# Fitting a minibinder to flagellar FliJ

The starting design was a helical minibinder of 93 residues, modelled with its second and third helices lying against the flagellar protein FliJ from an unclassified Candidatus Epulonipiscium.

Target sequence: MIKFKLQSILSLRENIEKVKQRDLADAFNYEDQCKARKNDIILQQDILSKTMTEKISGNVQASQIKHYNDYSKLLEMQLEEAERALEKAHEEVLAKQQSLVEAMKDRKIFESLKETHIQEQLTLEKHAEQVLLDEVVSFKYSTEGEEE

Starting binder: MEKLRELLEGLERLLEETTDPRERRILQIMILIVRSIILGFRINPDIENFEEVVEEMREAIEEIIRAFLEKSGGSPESQEFAREIREMLREHQ

In silico complex, binder last:
């Protein structure tokens, strides 16, 4: 049976695909961290808003209003930064997804070539078996005729 | 490794000059083979069978050339295409 000449190359493609899968998983994990950070900032904004609403029903000094405004602006700046970070993290996920799709497509090219090779070997073996069977049948009938 | 990069560049140049769809497909497969070796070695530089993989590459490319010539009937254009690739293989051993 003729060896599939590209078996080592197929193995390399399989390893390349595994690396791309790991890269994508890492990108997903980082995107999740960015989402968690964004959600934490939003929670802090909600807590700040509810705290200030409760204080308005009592005695409120100008310094407390200034502190609320300063902290609220800080959280808005942090949210903008977190949203930009999440956007970049998502772009990286999309890039890693495309890289994995390309690696899968490339691996499948070599798998298709291997399947074609296997089918060609099976066809050759089948033909050889048929030739041998025809020779045996011909010999058997020739021998039986001579005895008769 | 450096010889593989030179081979890759040669195949990519030939692809840019090639318009026949069958020839382009064959070149794309050969380019993918060479790029797979280069990338695979970059990922794992401790591959102990690197020389065997390179030799399997040469044998596979030659088999692809022979199959291409058989299907094309051995036309002068097809033989020139095959000759260019075989020359690149010799130059980048």
């Amino acid at each position: 049976m003729i060896k599939f000449k590209l078996q080592s190359i197929l193995s390399l493609r399989e390893n390349i695909e595994k690396v791309k899968q790991r890269d994508l998983a890492d990108a997903f994990n980082y995107e999740d961290q960015c989402k968690a950070r964004k959600n934490d900032i939003i929670l802090q904004q909600d807590i700040l808003s509810k705290t200030m609403t409760e204080k308005i029903s009592g005695n409120v000094q100008a310094s407390q209003i200034k502190h609320y405004n300063d902290y609220s602006k800080l959280l808005e700046m942090q949210l903008e930064e977190a949203e930009r970070a999440l956007e970049k993290a998502h772009e990286e996920v999309l890039a890693k997804q495309q890289s994995l799709v390309e690696a899968m497509k490339d691996r499948k090219i070599f798998e298709s070539l291997k399947e074609t090779h296997i089918q060609e070997q099976l066809t050759l073996e089948k033909h050889a078996e048929q030739v041998l069977l025809d020779e045996v049948v011909s010999f058997k009938y020739s021998t039986e005729g001579e005895e008769e | 490794m450096e010889k593989l990069r030179e081979l890759l560049e040669g195949l990519e140049r030939l692809l840019e000059e090639t318009t026949d769809p069958r020839e382009r497909r064959i070149l794309q497969i050969m380019i993918l083979i060479v790029r797979s070796i280069i990338l695979g070695f970059r990922i794992n530089p401790d591959i102990e069978n690197f020389e065997e993989v390179v030799e399997e590459m040469r044998e596979a490319i030659e088999e692809i050339i022979r199959a291409f010539l058989e299907k094309s009937g051995g036309s002068p254009e097809s033989q020139e295409f095959a000759r260019e690739i075989r020359e690149m293989l010799r130059e980048h051993q």

None of these binders was made or assayed, and all structures and binding effects are computed predictions.

Helix 2 supplied most of the contact. Its Ile29, Leu32, Ile33 and Ile37 covered a largely hydrophobic target surface formed by Leu6, Ile9, Asp106, Ile109, Phe110 and Leu113. Further along, Ser36 hydrogen-bonded to the target's Arg13, Leu39 rested on its Ile16, and Ile43 met its Ile16 and Val19. From helix 3, Glu56 hydrogen-bonded to the target's Ser8, while Glu59 and Ala60 lay against its Lys5 and Leu6, respectively. This design served as the first lead.

## 1. Positions 47, 56 and 59

Replacing isoleucine 47 with tyrosine, glutamate 56 with tyrosine and glutamate 59 with tryptophan was predicted to be damaging. In a loop, Ile47 had only grazed the target's Leu12, whereas Tyr47 packed against Ser8, Ser11 and Leu12 and hydrogen-bonded to the Ser8 backbone. Trp59 stayed against the target's Lys5, but Tyr56 lost the glutamate's hydrogen bond to Ser8. The binder also shifted, drawing Ile33 away from the target's Leu6. These losses may have outweighed the new loop contacts.

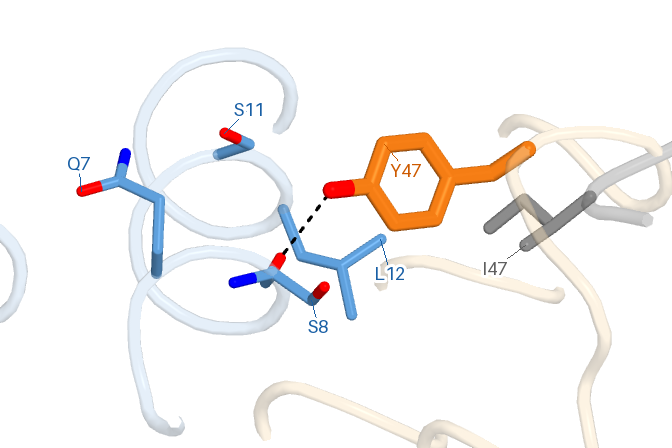
Isoleucine 47 (gray) to tyrosine (orange) beside the target's Ser8, Ser11 and Leu12 (blue), with the old binder overlaid on the new pose. Throughout, dashed lines are the polar contacts of just the one model drawn; the text follows the consensus of the predictions, so the two can differ.

## 2. Positions 36, 40 and 60

Serine 36 to aspartate, glycine 40 to aspartate and alanine 60 to glutamate together were predicted to be severely damaging. The variant could not be placed reliably, so it had no contacts to interpret. All three original residues were small, and Gly40 and Ala60 faced hydrophobic target side chains. Carboxylates are costly to bury in such surroundings, which may explain the result.

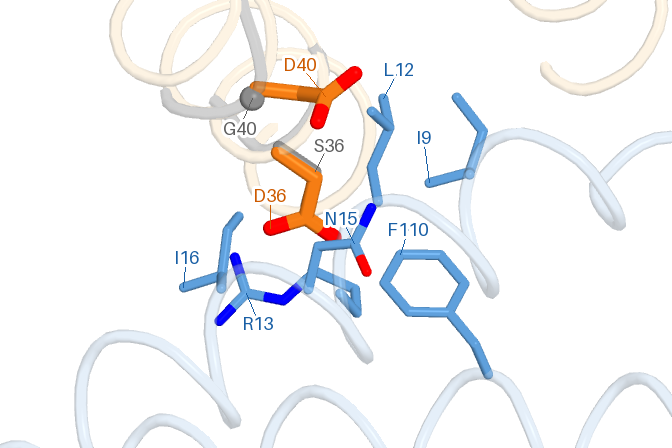
Serine 36 and glycine 40 to aspartate, overlaid on the lead's pose near the target's Leu12, Arg13 and Ile16.

## 3. Positions 36, 59 and 63

The next variant took serine 36 to phenylalanine, glutamate 59 to glutamine and glutamate 63 to aspartate, and was predicted to be very damaging. No dependable binding pose emerged. Phenylalanine is much larger than serine and lacks a hydroxyl to bond with the target's Arg13. That made it a plausible culprit, although the two replacements near the target's Lys5 could have contributed.

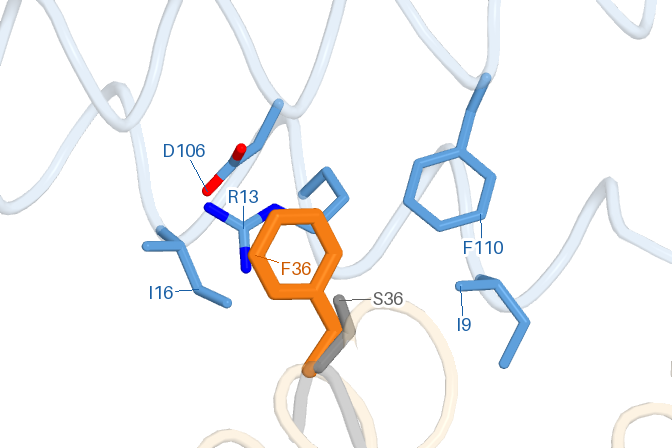
Serine 36 to phenylalanine, overlaid on the lead's pose near the target's Ile9, Arg13 and Phe110.

## 4. Positions 36, 39 and 40

Serine 36 to threonine, leucine 39 to glutamate and glycine 40 to serine were jointly predicted to be advantageous. In a shifted pose, Thr36 kept the hydrogen bond to the target's Arg13 and, one methyl group larger, also packed against Ile9 and Leu12. Glu39 still lay on the target's Ile16, as leucine had, but added salt bridges to Arg13 and Lys20. Ser40 settled against the target's Leu12, which glycine had scarcely reached.

Each replacement added contacts, so none could claim the gain alone. All three were carried forward as the current lead.

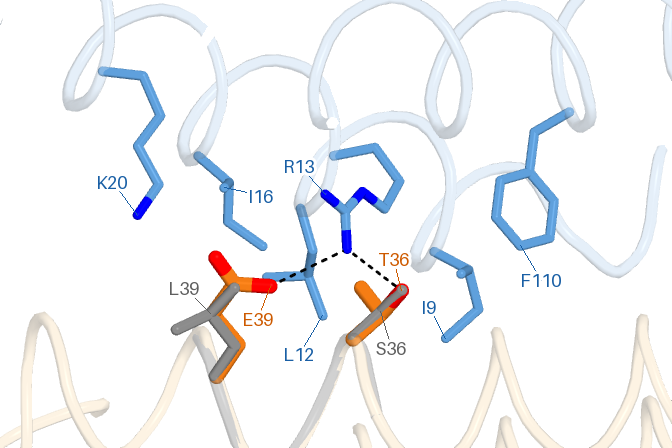
Serine 36 to threonine and leucine 39 to glutamate by the target's Ile9, Leu12, Arg13, Ile16 and Lys20, with the old binder overlaid on the new pose.

## 5. Positions 40, 67 and 71

Returning serine 40 to glycine, with alanine 67 to isoleucine and lysine 71 to glutamine, was predicted to be damaging. Two previously unengaged positions now reached the target: Ile67 brushed Ile118, and Gln71 hydrogen-bonded to His117. However, Gly40 gave up the packing on the target's Leu12. As the binder moved, it gained some packing elsewhere, but Ile33 left the target's Leu6 and Ile9, and Glu39 lost its bridge to Arg13. The trade apparently favored the edge at the center's expense.

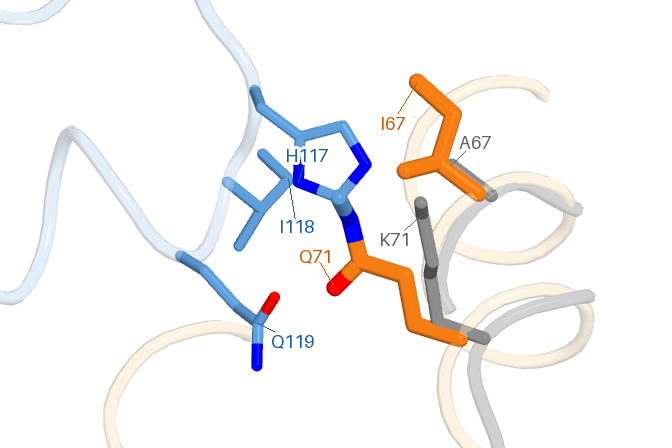
Lysine 71 to glutamine and alanine 67 to isoleucine near the target's His117 and Ile118, with the old binder overlaid on the new pose.

## 6. Positions 32, 39 and 68

Leucine 32 to methionine, glutamate 39 to aspartate and phenylalanine 68 to leucine made a combination predicted to be strongly damaging. Met32 covered the same target residues as leucine, and position 68 remained outside the interface. Asp39 kept the negative charge and the contact with the target's Ile16, yet formed neither salt bridge in the shifted pose. Being one carbon shorter, it probably lacked the reach.

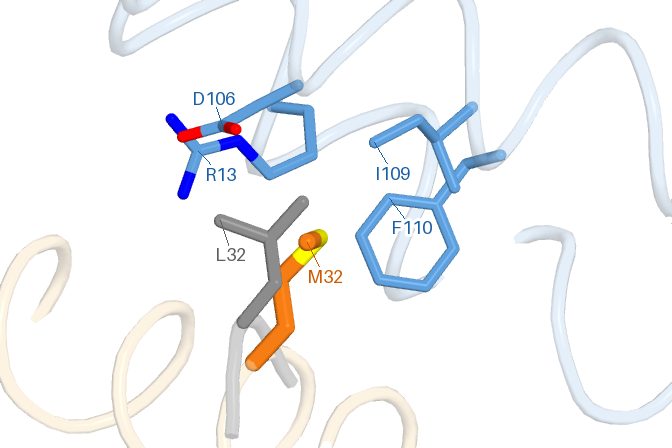
Leucine 32 to methionine against the target's Asp106, Ile109 and Phe110.

## 7. Positions 36, 39 and 71

Changing threonine 36 to serine, glutamate 39 to isoleucine and lysine 71 to glutamate was predicted to be highly damaging. Ser36 held the hydrogen bond to the target's Arg13 but no longer packed on Ile9 or Leu12. Ile39 touched the target's Ile16 without any means of forming salt bridges, and Glu71 found no partner. The pose moved, and the loss of much of what variant 4 had added was the likely cause of the decline.

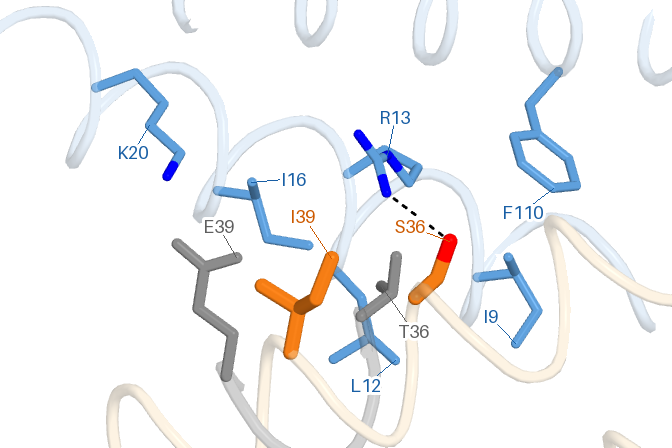
Threonine 36 to serine and glutamate 39 to isoleucine near the target's Ile9, Leu12, Arg13, Ile16 and Lys20.

## 8. Positions 39 and 71

Glutamate 39 to lysine, paired with lysine 71 to isoleucine, was predicted to be severely damaging. The complex had no trustworthy arrangement. Since Lys71 had made no stable target contact, suspicion fell mainly on position 39, where a positive charge would face the target's equally positive Arg13 and Lys20.

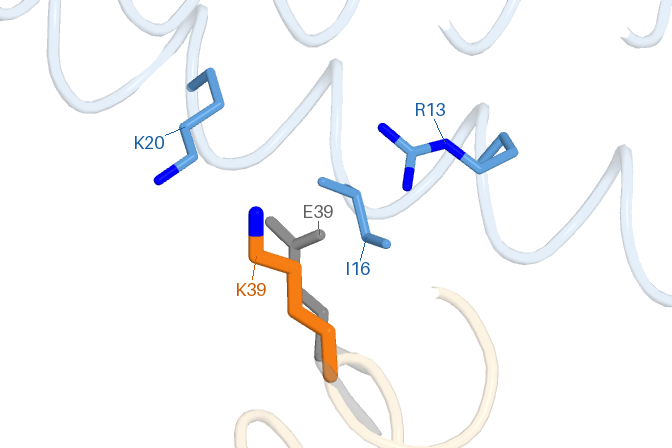
Glutamate 39 to lysine beside the target's Arg13, Ile16 and Lys20.

## 9. Positions 29 and 64

With isoleucine 29 to tryptophan and isoleucine 64 to leucine, the effect was predicted to be damaging. Trp29 rested on the target's Leu113 just as isoleucine had, gaining no partner for its extra bulk, and position 64 stayed clear of the target. The binder shifted, but the contacts offered no clear explanation.

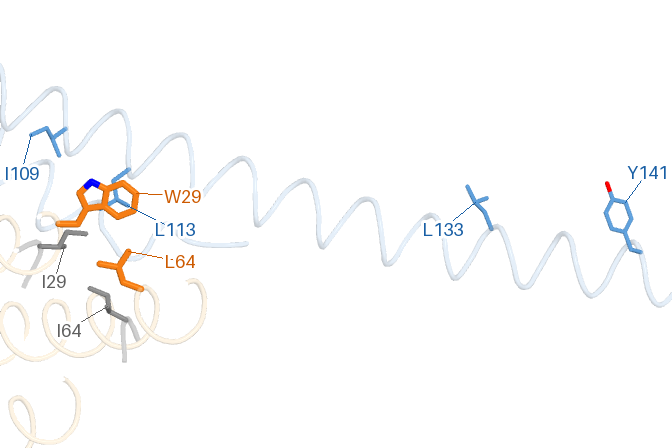
Isoleucine 29 to tryptophan and isoleucine 64 to leucine, with the target's Ile109 and Leu113.

## 10. Positions 39, 60 and 71

Glutamate 39 to arginine, alanine 60 to phenylalanine and lysine 71 to leucine were together predicted to be very damaging. The binder's position became uncertain. Arginine, like lysine, would be expected to repel the target's Arg13 and Lys20. Phe60 may also have crowded the target's Lys5 and Leu6, which alanine had lightly touched.

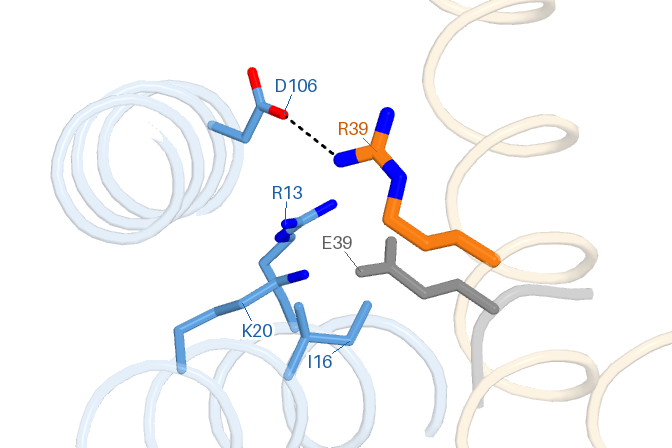
Glutamate 39 to arginine beside the target's Arg13, Ile16 and Lys20.

## 11. Positions 36 and 64

A variant carrying threonine 36 to tyrosine and isoleucine 64 to phenylalanine was predicted to be highly damaging. It yielded no reliable pose. Tyrosine has a hydroxyl, but at the far end of a large ring that probably could not fit where threonine had nestled among the target's Ile9, Leu12 and Arg13. Phe64 might separately have disturbed the binder's own packing.

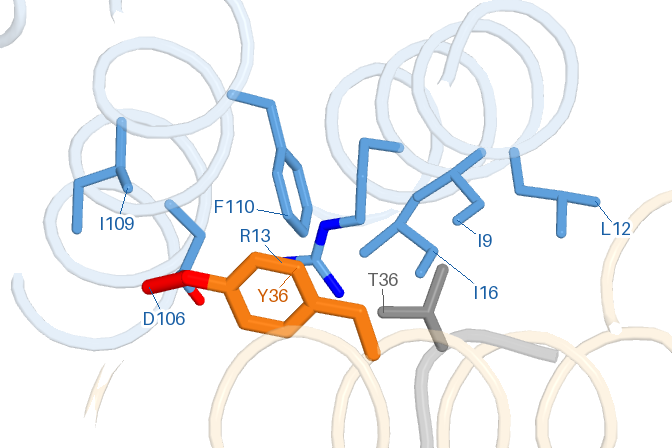
Threonine 36 to tyrosine among the target's Ile9, Leu12, Arg13 and Phe110.

## 12. Positions 32, 36 and 39

Replacing leucine 32 with phenylalanine, threonine 36 with isoleucine and glutamate 39 with glutamine was predicted to be severely damaging. No convincing complex resulted. Isoleucine is branched like threonine but has no hydroxyl, and glutamine matches glutamate's length without its charge. The hydrogen bond and salt bridge to the target's Arg13 were thus removed together, while Phe32 may have been too bulky beside its Phe110.

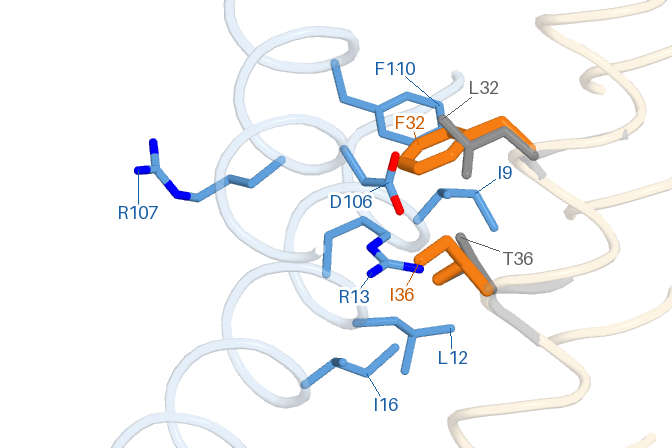
Threonine 36 to isoleucine and leucine 32 to phenylalanine, overlaid on the lead's pose near the target's Arg13, Asp106 and Phe110.

## 13. Positions 32, 39 and 64

Leucine 32 to arginine, glutamate 39 to leucine and isoleucine 64 to methionine formed a set predicted to be strongly damaging. In a shifted pose, Arg32 made a salt bridge with the target's Asp106 while still lying against Ile109 and Phe110. Met64 stayed off the target, and Leu39 kept only the contact with its Ile16. The new bridge seemingly could not make up for the two lost at position 39.

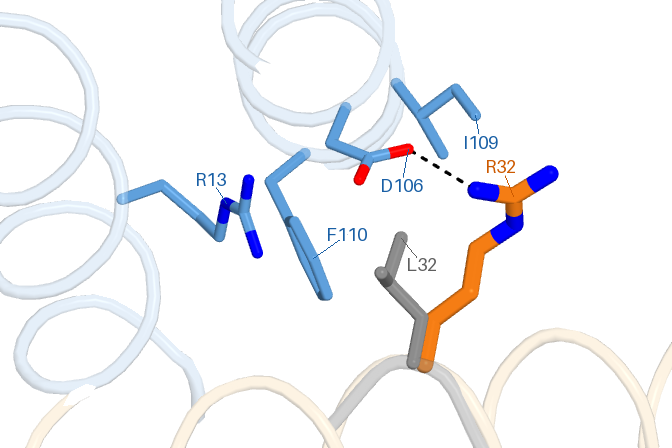
Leucine 32 to arginine near the target's Asp106, Ile109 and Phe110.

## 14. Positions 70 and 71

Glutamate 70 to aspartate, together with lysine 71 to phenylalanine, was predicted to be damaging. Neither original residue had engaged the target steadily. Now Asp70 skimmed the target's Gln119, and Phe71 packed against Gln119, Leu122 and Thr123. The binder moved, bringing Ile26 onto the target's Leu122 and Glu59 into a salt bridge with its Lys5. These added contacts did not explain the outcome, but they showed that a wider footprint need not make a better design.

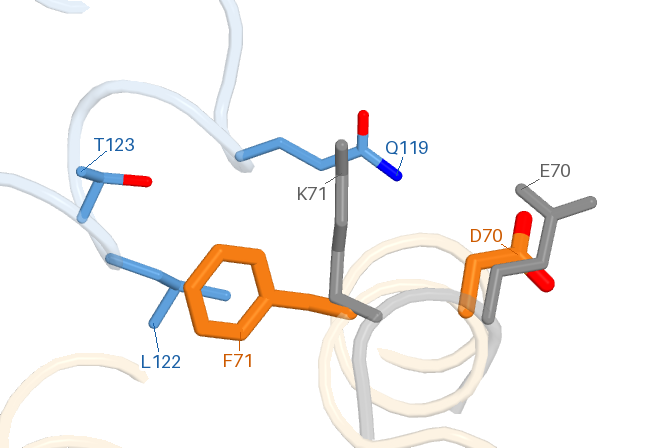
Lysine 71 to phenylalanine and glutamate 70 to aspartate near the target's Gln119, Leu122 and Thr123, with the old binder overlaid on the new pose.

## 15. Positions 33 and 47

The pairing of isoleucine 33 to alanine and isoleucine 47 to methionine was predicted to be advantageous. Ala33 gave up the target's Leu6 but still packed on Ile9 and Phe110. Met47 reached from the loop to the target's Leu12, where isoleucine had made no lasting contact in the lead. Elsewhere, Ala60 came against the target's Lys5, and Ile43 left its Ile16.

Alanine suits a helix and may have eased a tight fit, while flexible methionine added hydrophobic contact. Their contributions were not separated, and both were carried forward into the current lead.

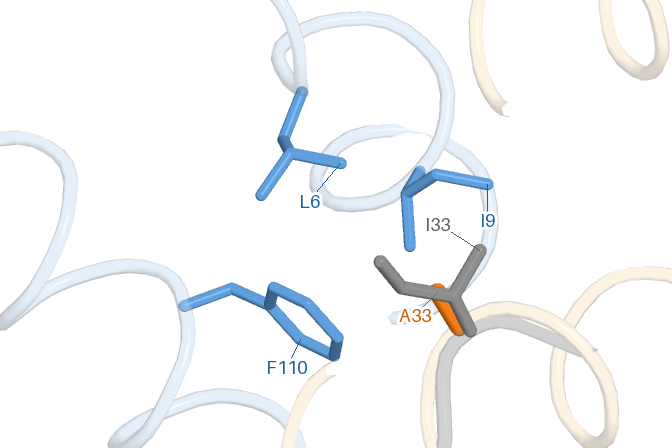
Isoleucine 33 to alanine beside the target's Leu6, Ile9 and Phe110.

## 16. Positions 25 and 29

Arginine 25 to tyrosine with isoleucine 29 to glutamate was predicted to be very damaging. Position 25 merely exchanged a glancing contact with the target's Ile109 for one with Leu113. Glu29 still lay against the target's Leu113, but put a charge on a hydrophobic surface with no salt bridge to compensate, a likely penalty. Glu63 also lost contact with the target's Lys5.

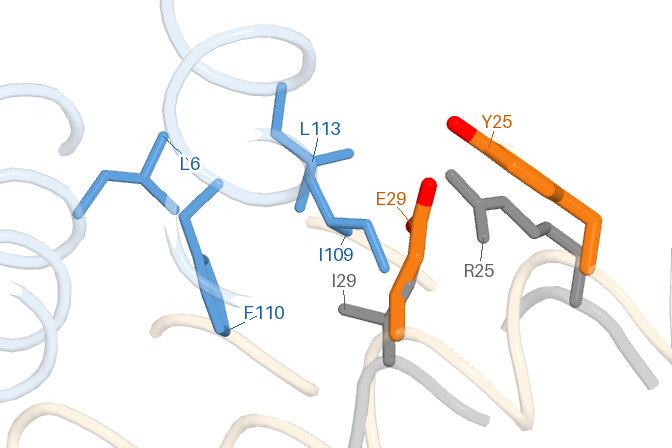
Isoleucine 29 to glutamate and arginine 25 to tyrosine near the target's Ile109 and Leu113.

## 17. Positions 29 and 33

Changing isoleucine 29 to valine and alanine 33 to proline was predicted to be severely damaging. Val29 kept the target's Leu113 and added Ile118, whereas Pro33 retained Phe110 but lost Ile9. The binder shifted, making a few contacts through helix 3 while Ile37 also left the target's Ile9 and Ala60 left its Lys5. Proline lacks the backbone hydrogen that a helix needs, so it may have distorted the main binding helix.

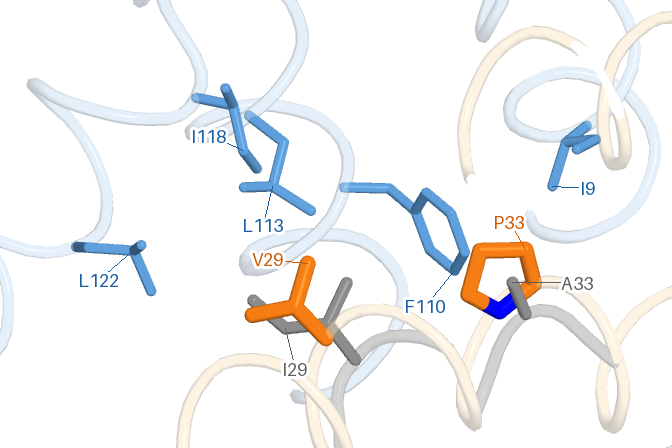
Isoleucine 29 to valine and alanine 33 to proline near the target's Ile9, Phe110, Leu113 and Ile118, with the old binder overlaid on the new pose.

## What FliJ wants from a binder

The best design overall was variant 15, which differed from the start by Ala33, Thr36, Glu39, Ser40 and Met47. It was predicted to be far better than the starting design, and its interface was modelled with confidence.

Final binder: MEKLRELLEGLERLLEETTDPRERRILQIMILAVRTIIESFRINPDMENFEEVVEEMREAIEEIIRAFLEKSGGSPESQEFAREIREMLREHQ

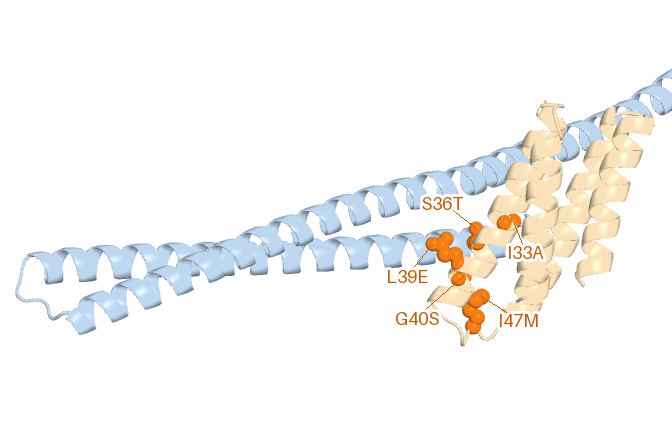
The whole final complex, with the target in pale blue, the binder in pale orange and the side chains that differ from the start as orange spheres.

The predictions favored a helix 2 that paired hydrophobic packing with well-placed polar groups. At its center, position 36 did best with threonine, small enough to fit against the target's Ile9 and Leu12 while hydrogen-bonding to Arg13. Position 39 favored glutamate, with the length and charge to bridge the target's Arg13 and Lys20. Every variant that removed this glutamate fared much worse, though each carried other replacements too.

Around that center, the preferred binder had aliphatic side chains: Ile29 on the target's Leu113, Leu32 on Ile109 and Phe110, a small Ala33 on Ile9 and Phe110, Ile37 on Ile9, and Ile43 on Val19. Ser40 and Met47 covered the target's Leu12. Helix 3 supported the pose, with Val53 and a hydrogen-bonding Glu56 at the target's Ser8, Ala60 against its Lys5 and Leu6, and Glu63 against its Lys5.

As far as combined replacements could show, the predictions argued against bulky side chains at 36, positive charge at 39, carboxylates facing hydrophobic surfaces at 29 or 40, and proline within helix 2. Extra contacts from positions 67 to 71 brought no predicted benefit, and the favored designs kept a close fit around the target's Ile9, Leu12, Arg13 and Phe110.